# Reading side-chain swaps in a nanobody against an AraC-like regulator

The target is the HTH araC/xylS-type domain of a putative AraC-like transcription regulator from Streptomyces antibioticus.

Target sequence: ASALTFLHRDPAHSWTVAELASAAAVSRSTLAARFKATVGQGPLEYLTRWRIELTARQLREGSAPLAAIAHSVGYGSESALSVAFKRVLGMNPGDYRKH

Starting nanobody: EVQLVESGGGLVQAGGSLRLFCAASGFTSDINIMAWLRQAPGKRREWVADIFTNGAKYYADSVKDRFTISRDNAKNTVSLQMNSLKPEDTAIYFCARIDFYYSGGGWYPSDDFEYWGQGTQVTVSS

A model of the two together, with the target as the first chain:
Amino acid sequence: ASALTFLHRDPAHSWTVAELASAAAVSRSTLAARFKATVGQGPLEYLTRWRIELTARQLREGSAPLAAIAHSVGYGSESALSVAFKRVLGMNPGDYRKH
Amino acid sequence: EVQLVESGGGLVQAGGSLRLFCAASGFTSDINIMAWLRQAPGKRREWVADIFTNGAKYYADSVKDRFTISRDNAKNTVSLQMNSLKPEDTAIYFCARIDFYYSGGGWYPSDDFEYWGQGTQVTVSS
């Protein structure tokens, strides 16, 4: 299975580059090269974007508290999720929910 | 019956601007990635920019600060504003899309729904 598949199916797992490379049965350098060729970025950068996509969907479609969303997508705190969310989308999750 | 249709290509002088559009139809997934790729004569197709459903964007280094990708989820369109064009930007530009569906407790990319449009030619004269 591809490394993208592992990230998409289990975004909450605490992936490292080494673990992801091992799961995909490739070297770390091969993993990095393939990710850059496929999606233009490294695997952990891509994972962050995927987690934020799932967060944004939950904000649009439900009323779950931000702390619950954070745990469901792999952040250890609401604060950690909020920092990543603002970096990726340029606004706070609360503002996004009202948007 | 899924389609991706590119438009907006043409001939422009170096330093000029163009805006490309891609219209997606027949797709049903709420989570997807829309992308622009390009292929110059004699070269392999290269990734240019992509945008997630939530609006998160990413660019190749060669076009960063000159190109802007954007999307309208209600209209299922994506666009690429290309400013400060250089002769090396000359290529056929392709729109691509990867859909995801929810199954078995996780999100899964559709292997059969990664589509490429027919492309639109951009030519930058010096």

The site is largely helical, with the target's aromatic Tyr46 and Trp50 lying among the charged Arg49, Glu53 and Arg57. Numbering runs sequentially along each chain, without an antibody scheme. Every structure and binding effect here is computed, not measured.

Each candidate is compared with the reference, the best design so far, initially the starting nanobody. All swaps are in the binder.

## Phe52→Leu

Phe52, in CDR2, rests against the target's Tyr46, Arg49, Trp50 and Glu53. Is predicted binding diminished with leucine here?

Result: Yes, diminished. No reliable pose emerges. Leucine is hydrophobic too, but probably cannot replace the ring's broad, flat surface.

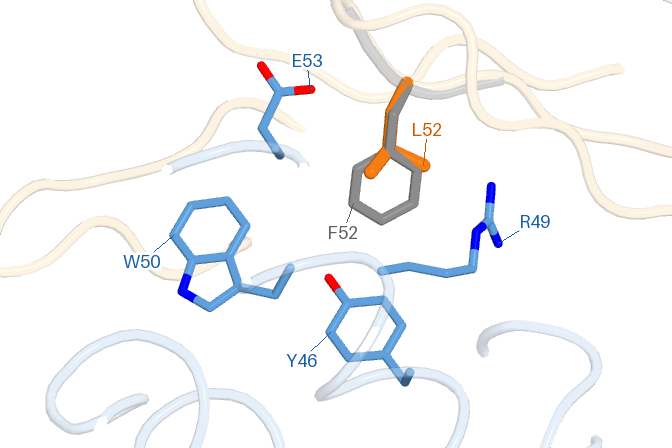
Phe52→Leu overlaid on the reference pose, with the old side chain gray, the new one orange, and target Tyr46, Arg49, Trp50 and Glu53 blue. Only one of the repeated predictions is pictured each time, with dashes for its possible hydrogen bonds; the text follows the consensus of the predictions, so the two can differ.

## Phe100→Tyr

Phe100, in CDR3, lies against the target's His8 and Trp50. How would tyrosine change the interaction?

Result: It is predicted to weaken it. The binder's placement becomes uncertain, so contacts cannot show why; the added hydroxyl may be costly to bury.

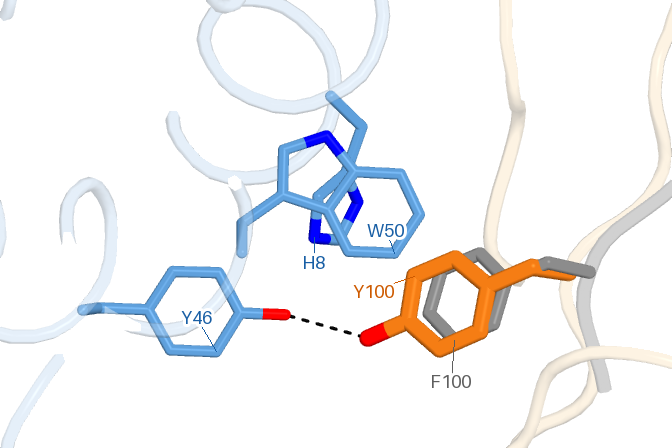
Phe100→Tyr beside target His8, Tyr46 and Trp50.

## Ile33→Ala

Ile33, in CDR1, touches the target's Tyr46. Can you tell how binding shifts, if at all, with alanine?

Result: Predicted binding shifts downward, with no dependable pose. A lone methyl group may be too short to reach Tyr46 or support the loop.

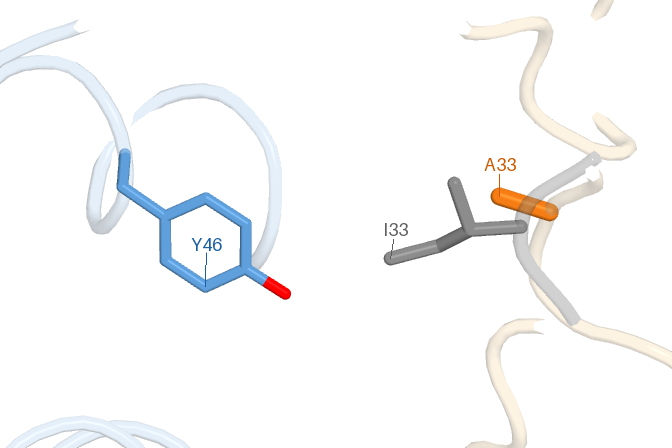
Ile33→Ala beside target Tyr46.

## Phe52→Glu

The binder's Phe52 contacts the target's Arg49 as well as Tyr46, Trp50 and Glu53. Is binding diminished with glutamate?

Result: Yes, the prediction is weaker binding, and the complex is poorly defined. Any attraction to Arg49 seems outweighed by losing the ring and placing a negative charge near Glu53.

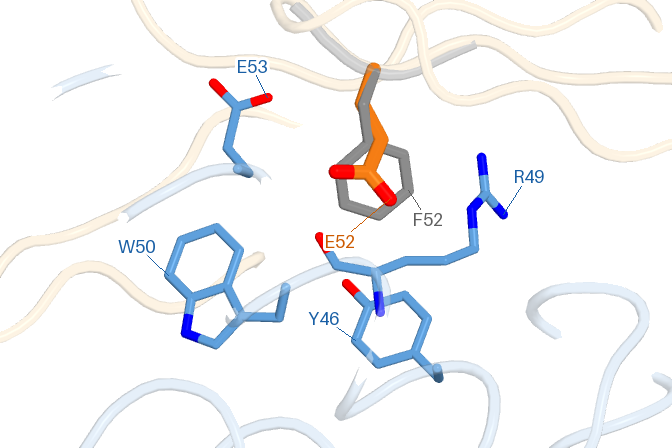
Phe52→Glu overlaid on the reference pose, with target Tyr46, Arg49, Trp50 and Glu53.

## Pro109→Glu

Pro109, in CDR3, only grazes the target's His8. How would glutamate change the interaction?

Result: It is expected to weaken it, and no clear pose forms. So faint a contact explains little; proline's rigidity may instead help shape CDR3.

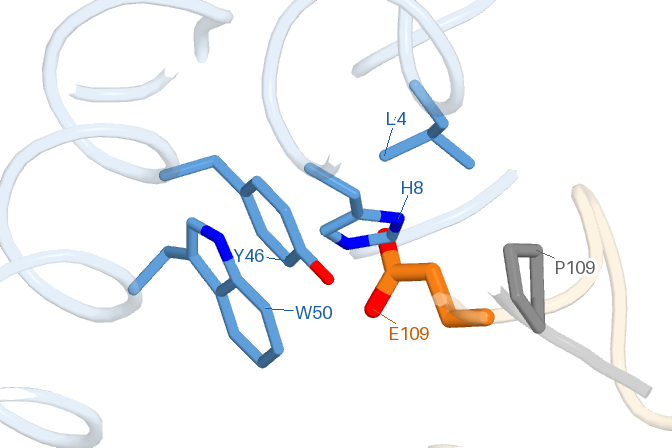
Pro109→Glu overlaid on the reference pose, with target Leu4, His8, Tyr46 and Trp50.

## Asp50→Arg and Phe52→Ser

In CDR2, Asp50 forms a salt bridge with the target's Arg49, while Phe52 covers the patch around Tyr46 and Trp50. How does binding shift, if at all, with arginine and serine in their places?

Result: Computed binding shifts downward, and the binder cannot be placed reliably. Charge repulsion and lost packing are both plausible, but this pair cannot separate them.

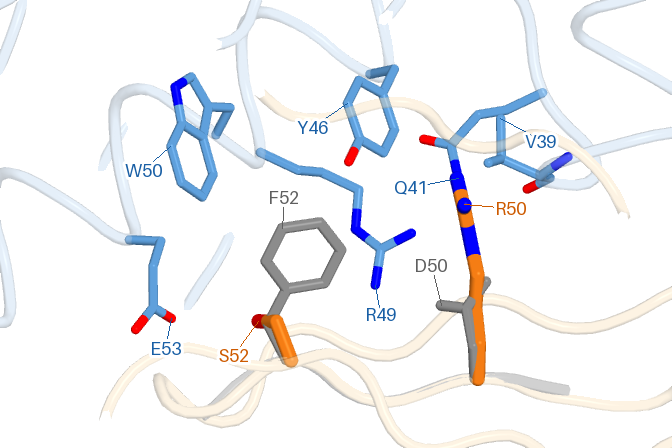
Asp50→Arg and Phe52→Ser overlaid on the reference pose, near target Tyr46, Arg49, Trp50 and Glu53.

## Lys57→Thr

Lys57, in CDR2, makes only glancing contact with the target's Arg49. Is binding diminished with threonine?

Result: No; predicted binding is enhanced, and this candidate becomes the reference. Thr57 touches Arg49 just as lightly, so contacts do not explain the gain. Removing a positive charge near the arginine may help.

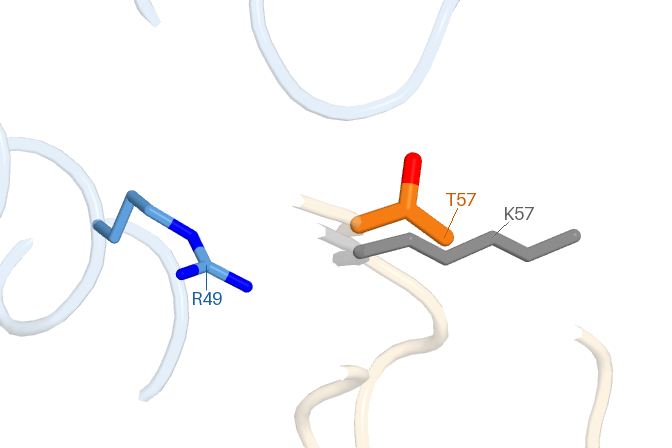
Lys57→Thr beside target Arg49.

## Phe52→Leu with Thr57 in place

In the new reference, Phe52 still meets the target's Tyr46, Arg49, Trp50 and Glu53. How would leucine change the interaction now?

Result: It would greatly weaken the modelled interaction, again leaving no trustworthy pose. The ring appears to matter in both backgrounds.

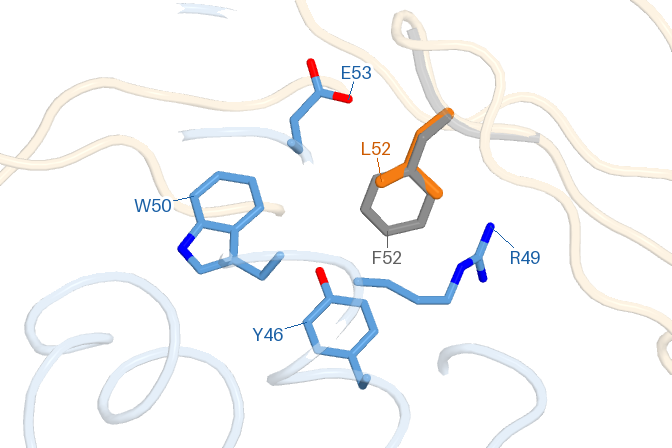
Phe52→Leu overlaid on the Thr57 reference pose, with target Tyr46, Arg49, Trp50 and Glu53.

## Asn54→Ser

Asn54, in CDR2, has a backbone hydrogen bond to the target's Glu53 and leans on target Glu53, Ala56 and Leu89. Can you tell how binding shifts, if at all, with serine?

Result: Predicted binding shifts upward, and Ser54 joins Thr57 in the reference. Serine keeps the backbone bond and the Leu89 contact and adds a hydrogen bond to Glu53, while the binder's own Ala56 now reaches Leu89. The smaller side chain may let this version of the loop settle better.

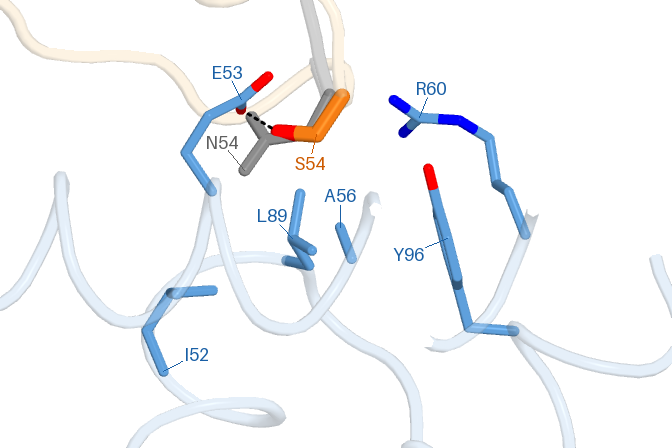
Asn54→Ser among target Glu53, Ala56, Arg60 and Leu89.

## Trp107→Glu

Trp107, in CDR3, spreads across the target's Trp50, Leu54 and Arg57. Is binding diminished with glutamate?

Result: Yes, predicted binding is greatly diminished. Glu107 finds no lasting contact, and the binder changes position. A possible charge pairing with Arg57 apparently cannot replace the large indole surface.

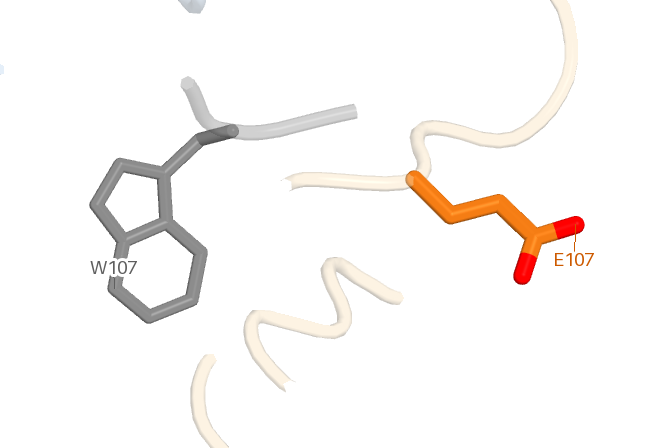
Trp107→Glu with the reference binder overlaid on the new pose, and no target residue near enough to draw.

## Thr53→Asp

Thr53, in CDR2, just brushes the target's Glu53 and Arg60. How would aspartate change the interaction?

Result: It is predicted to weaken it. Asp53 sits close to the negative Glu53, and repulsion likely outweighs a new backbone hydrogen bond between binder Asp30 and target Arg57.

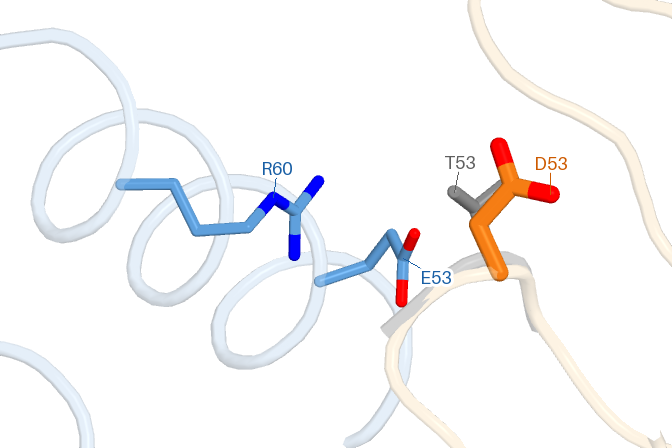
Thr53→Asp beside target Glu53 and Arg60.

## Ala56→Leu

The binder's Ala56, in CDR2, makes a backbone hydrogen bond to target Arg49 and touches Leu89. How does binding shift, if at all, with leucine?

Result: Computed binding hardly shifts, so the reference stays. Leu56 nestles against target Arg49, Ile52, Val88 and Leu89, but the backbone bond goes. Binder Ser54 also loses target Leu89, and binder Tyr58 loses target Glu45, so gains and losses may cancel.

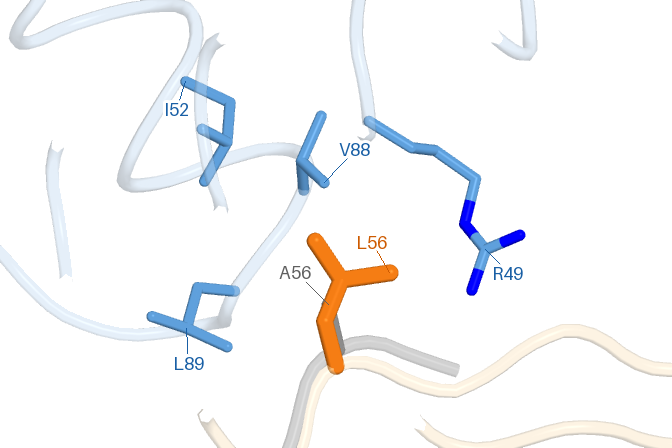
Ala56→Leu among target Arg49, Ile52, Val88 and Leu89.

## Ala56→Pro and Tyr58→Ala

Binder Ala56 meets target Arg49 and Leu89, while its CDR2 neighbour Tyr58 lies along target Gly40, Gln41, Glu45 and Arg49. Is binding diminished with proline and alanine in their places?

Result: No; modelled binding is enhanced, and both swaps enter the reference. Pro56 lacks the backbone bond but fits against target Arg49, Val88 and Leu89, and Ala58 retains Gln41 and Arg49. Binder Ser54 trades its Leu89 contact for a hydrogen bond to target Arg60, and framework Asp61 gains a salt bridge to target Lys36. The loop may be seated better, though neither swap can take the credit alone.

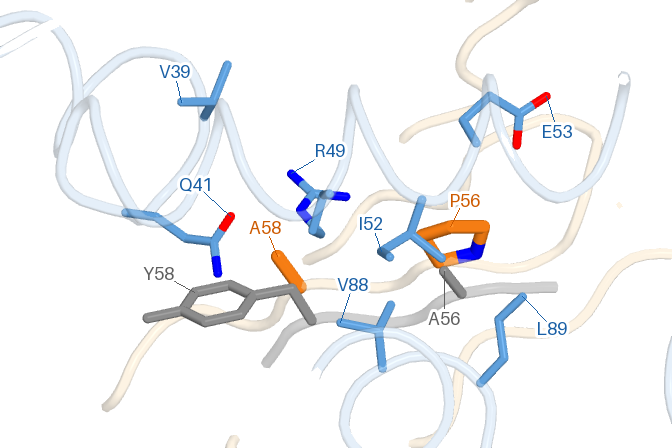
Ala56→Pro and Tyr58→Ala near target Gln41, Arg49, Val88 and Leu89.

## Ile31→Leu and Gly55→Glu

Ile31, in CDR1, contacts the target's Trp50, Glu53 and Arg57; Gly55, in CDR2, skims target Glu53 and Leu89. How would these swaps change the interaction?

Result: They likely wouldn't change predicted binding, and neither is kept. Leu31 loses Arg57 while binder Ile33 picks up contact with target Tyr46, perhaps an even trade. Glu55 remains at the fringe.

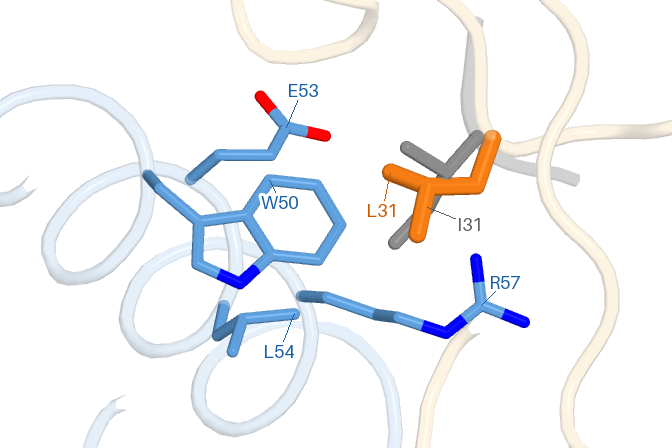
Ile31→Leu beside target Trp50, Glu53, Leu54 and Arg57.

## Asp30→Asn and Phe100→Tyr

Asp30, in CDR1, forms a salt bridge with the target's Arg57, and Phe100 sits against target His8 and Trp50. Can you tell how binding shifts, if at all, with this pair?

Result: Predicted binding shifts downward. Asn30 scarcely reaches Arg57, while Tyr100 keeps the ring's contacts and hydrogen-bonds to target Tyr46. The lost salt bridge is a plausible cost, but tyrosine also fares worse alone, so either swap may contribute.

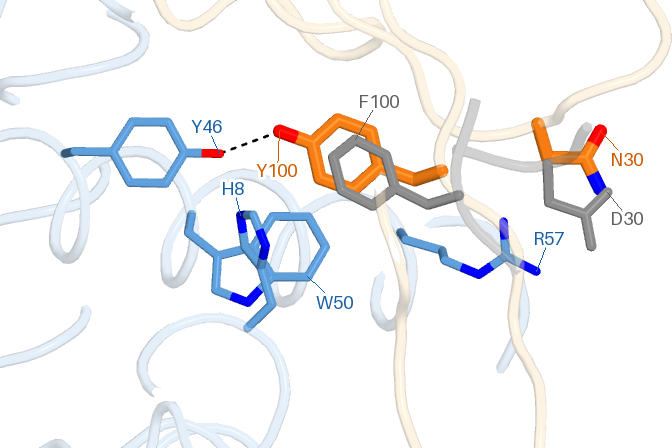
Asp30→Asn and Phe100→Tyr with target His8, Tyr46, Trp50 and Arg57.

## Ser54→Asn and Thr57→Asp

In CDR2, Ser54 hydrogen-bonds to the target's Glu53 and Arg60, and Thr57 lightly touches Arg49. Is binding diminished with asparagine and aspartate in their places?

Result: No, predicted binding is about the same, and the reference stays. Asn54 keeps those bonds, adds a backbone bond to target Tyr96, and rests on target Glu53 and Ala56. Asp57 only grazes target Arg49 and Val88. Binder Pro56 reaches target Ile52, and binder Tyr108 hydrogen-bonds to target Arg9. The added contacts bring no clear benefit; serine's earlier advantage may depend on its neighbours or be offset by Asp57.

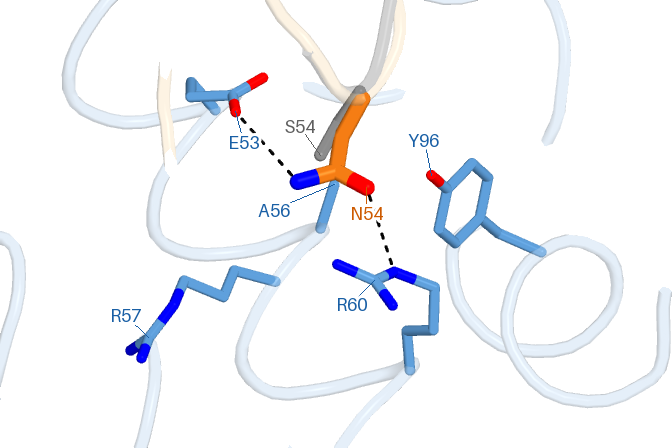
Ser54→Asn among target Glu53, Ala56, Arg57, Arg60 and Tyr96.

## What this target wants from a binder

The best design carries Asn54→Ser, Ala56→Pro, Lys57→Thr and Tyr58→Ala, all in CDR2. It is predicted to bind far better than the start, with a confidently modelled interface.

Final sequence: EVQLVESGGGLVQAGGSLRLFCAASGFTSDINIMAWLRQAPGKRREWVADIFTSGPTAYADSVKDRFTISRDNAKNTVSLQMNSLKPEDTAIYFCARIDFYYSGGGWYPSDDFEYWGQGTQVTVSS

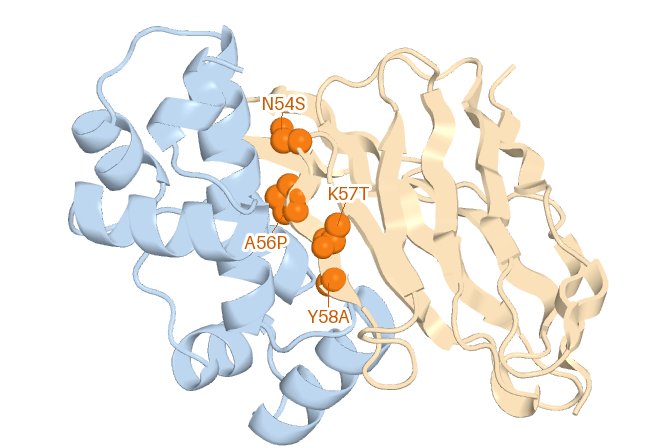
The final complex, with the target pale blue, the binder pale orange, and side chains that differ from the start as orange spheres.

The predictions favor aromatic side chains around the target's Trp50: phenylalanine at binder positions 52 and 100 and tryptophan at 107, with an aliphatic residue at 31 alongside. Around this core, binder Asp30, Asp50 and Asp61 pair with target Arg57, Arg49 and Lys36 respectively, although no candidate tests these bridges singly.

In CDR2, they favor a hydrogen-bonding residue such as serine at 54 facing target Glu53 and Arg60, threonine over lysine at 57, and Pro56 together with Ala58.

They disfavor removing the rings at 52 or 107, adding a hydroxyl at 100, trimming Ile33 to alanine, replacing Pro109 with glutamate, and putting an acid at binder position 53 beside the target's Glu53.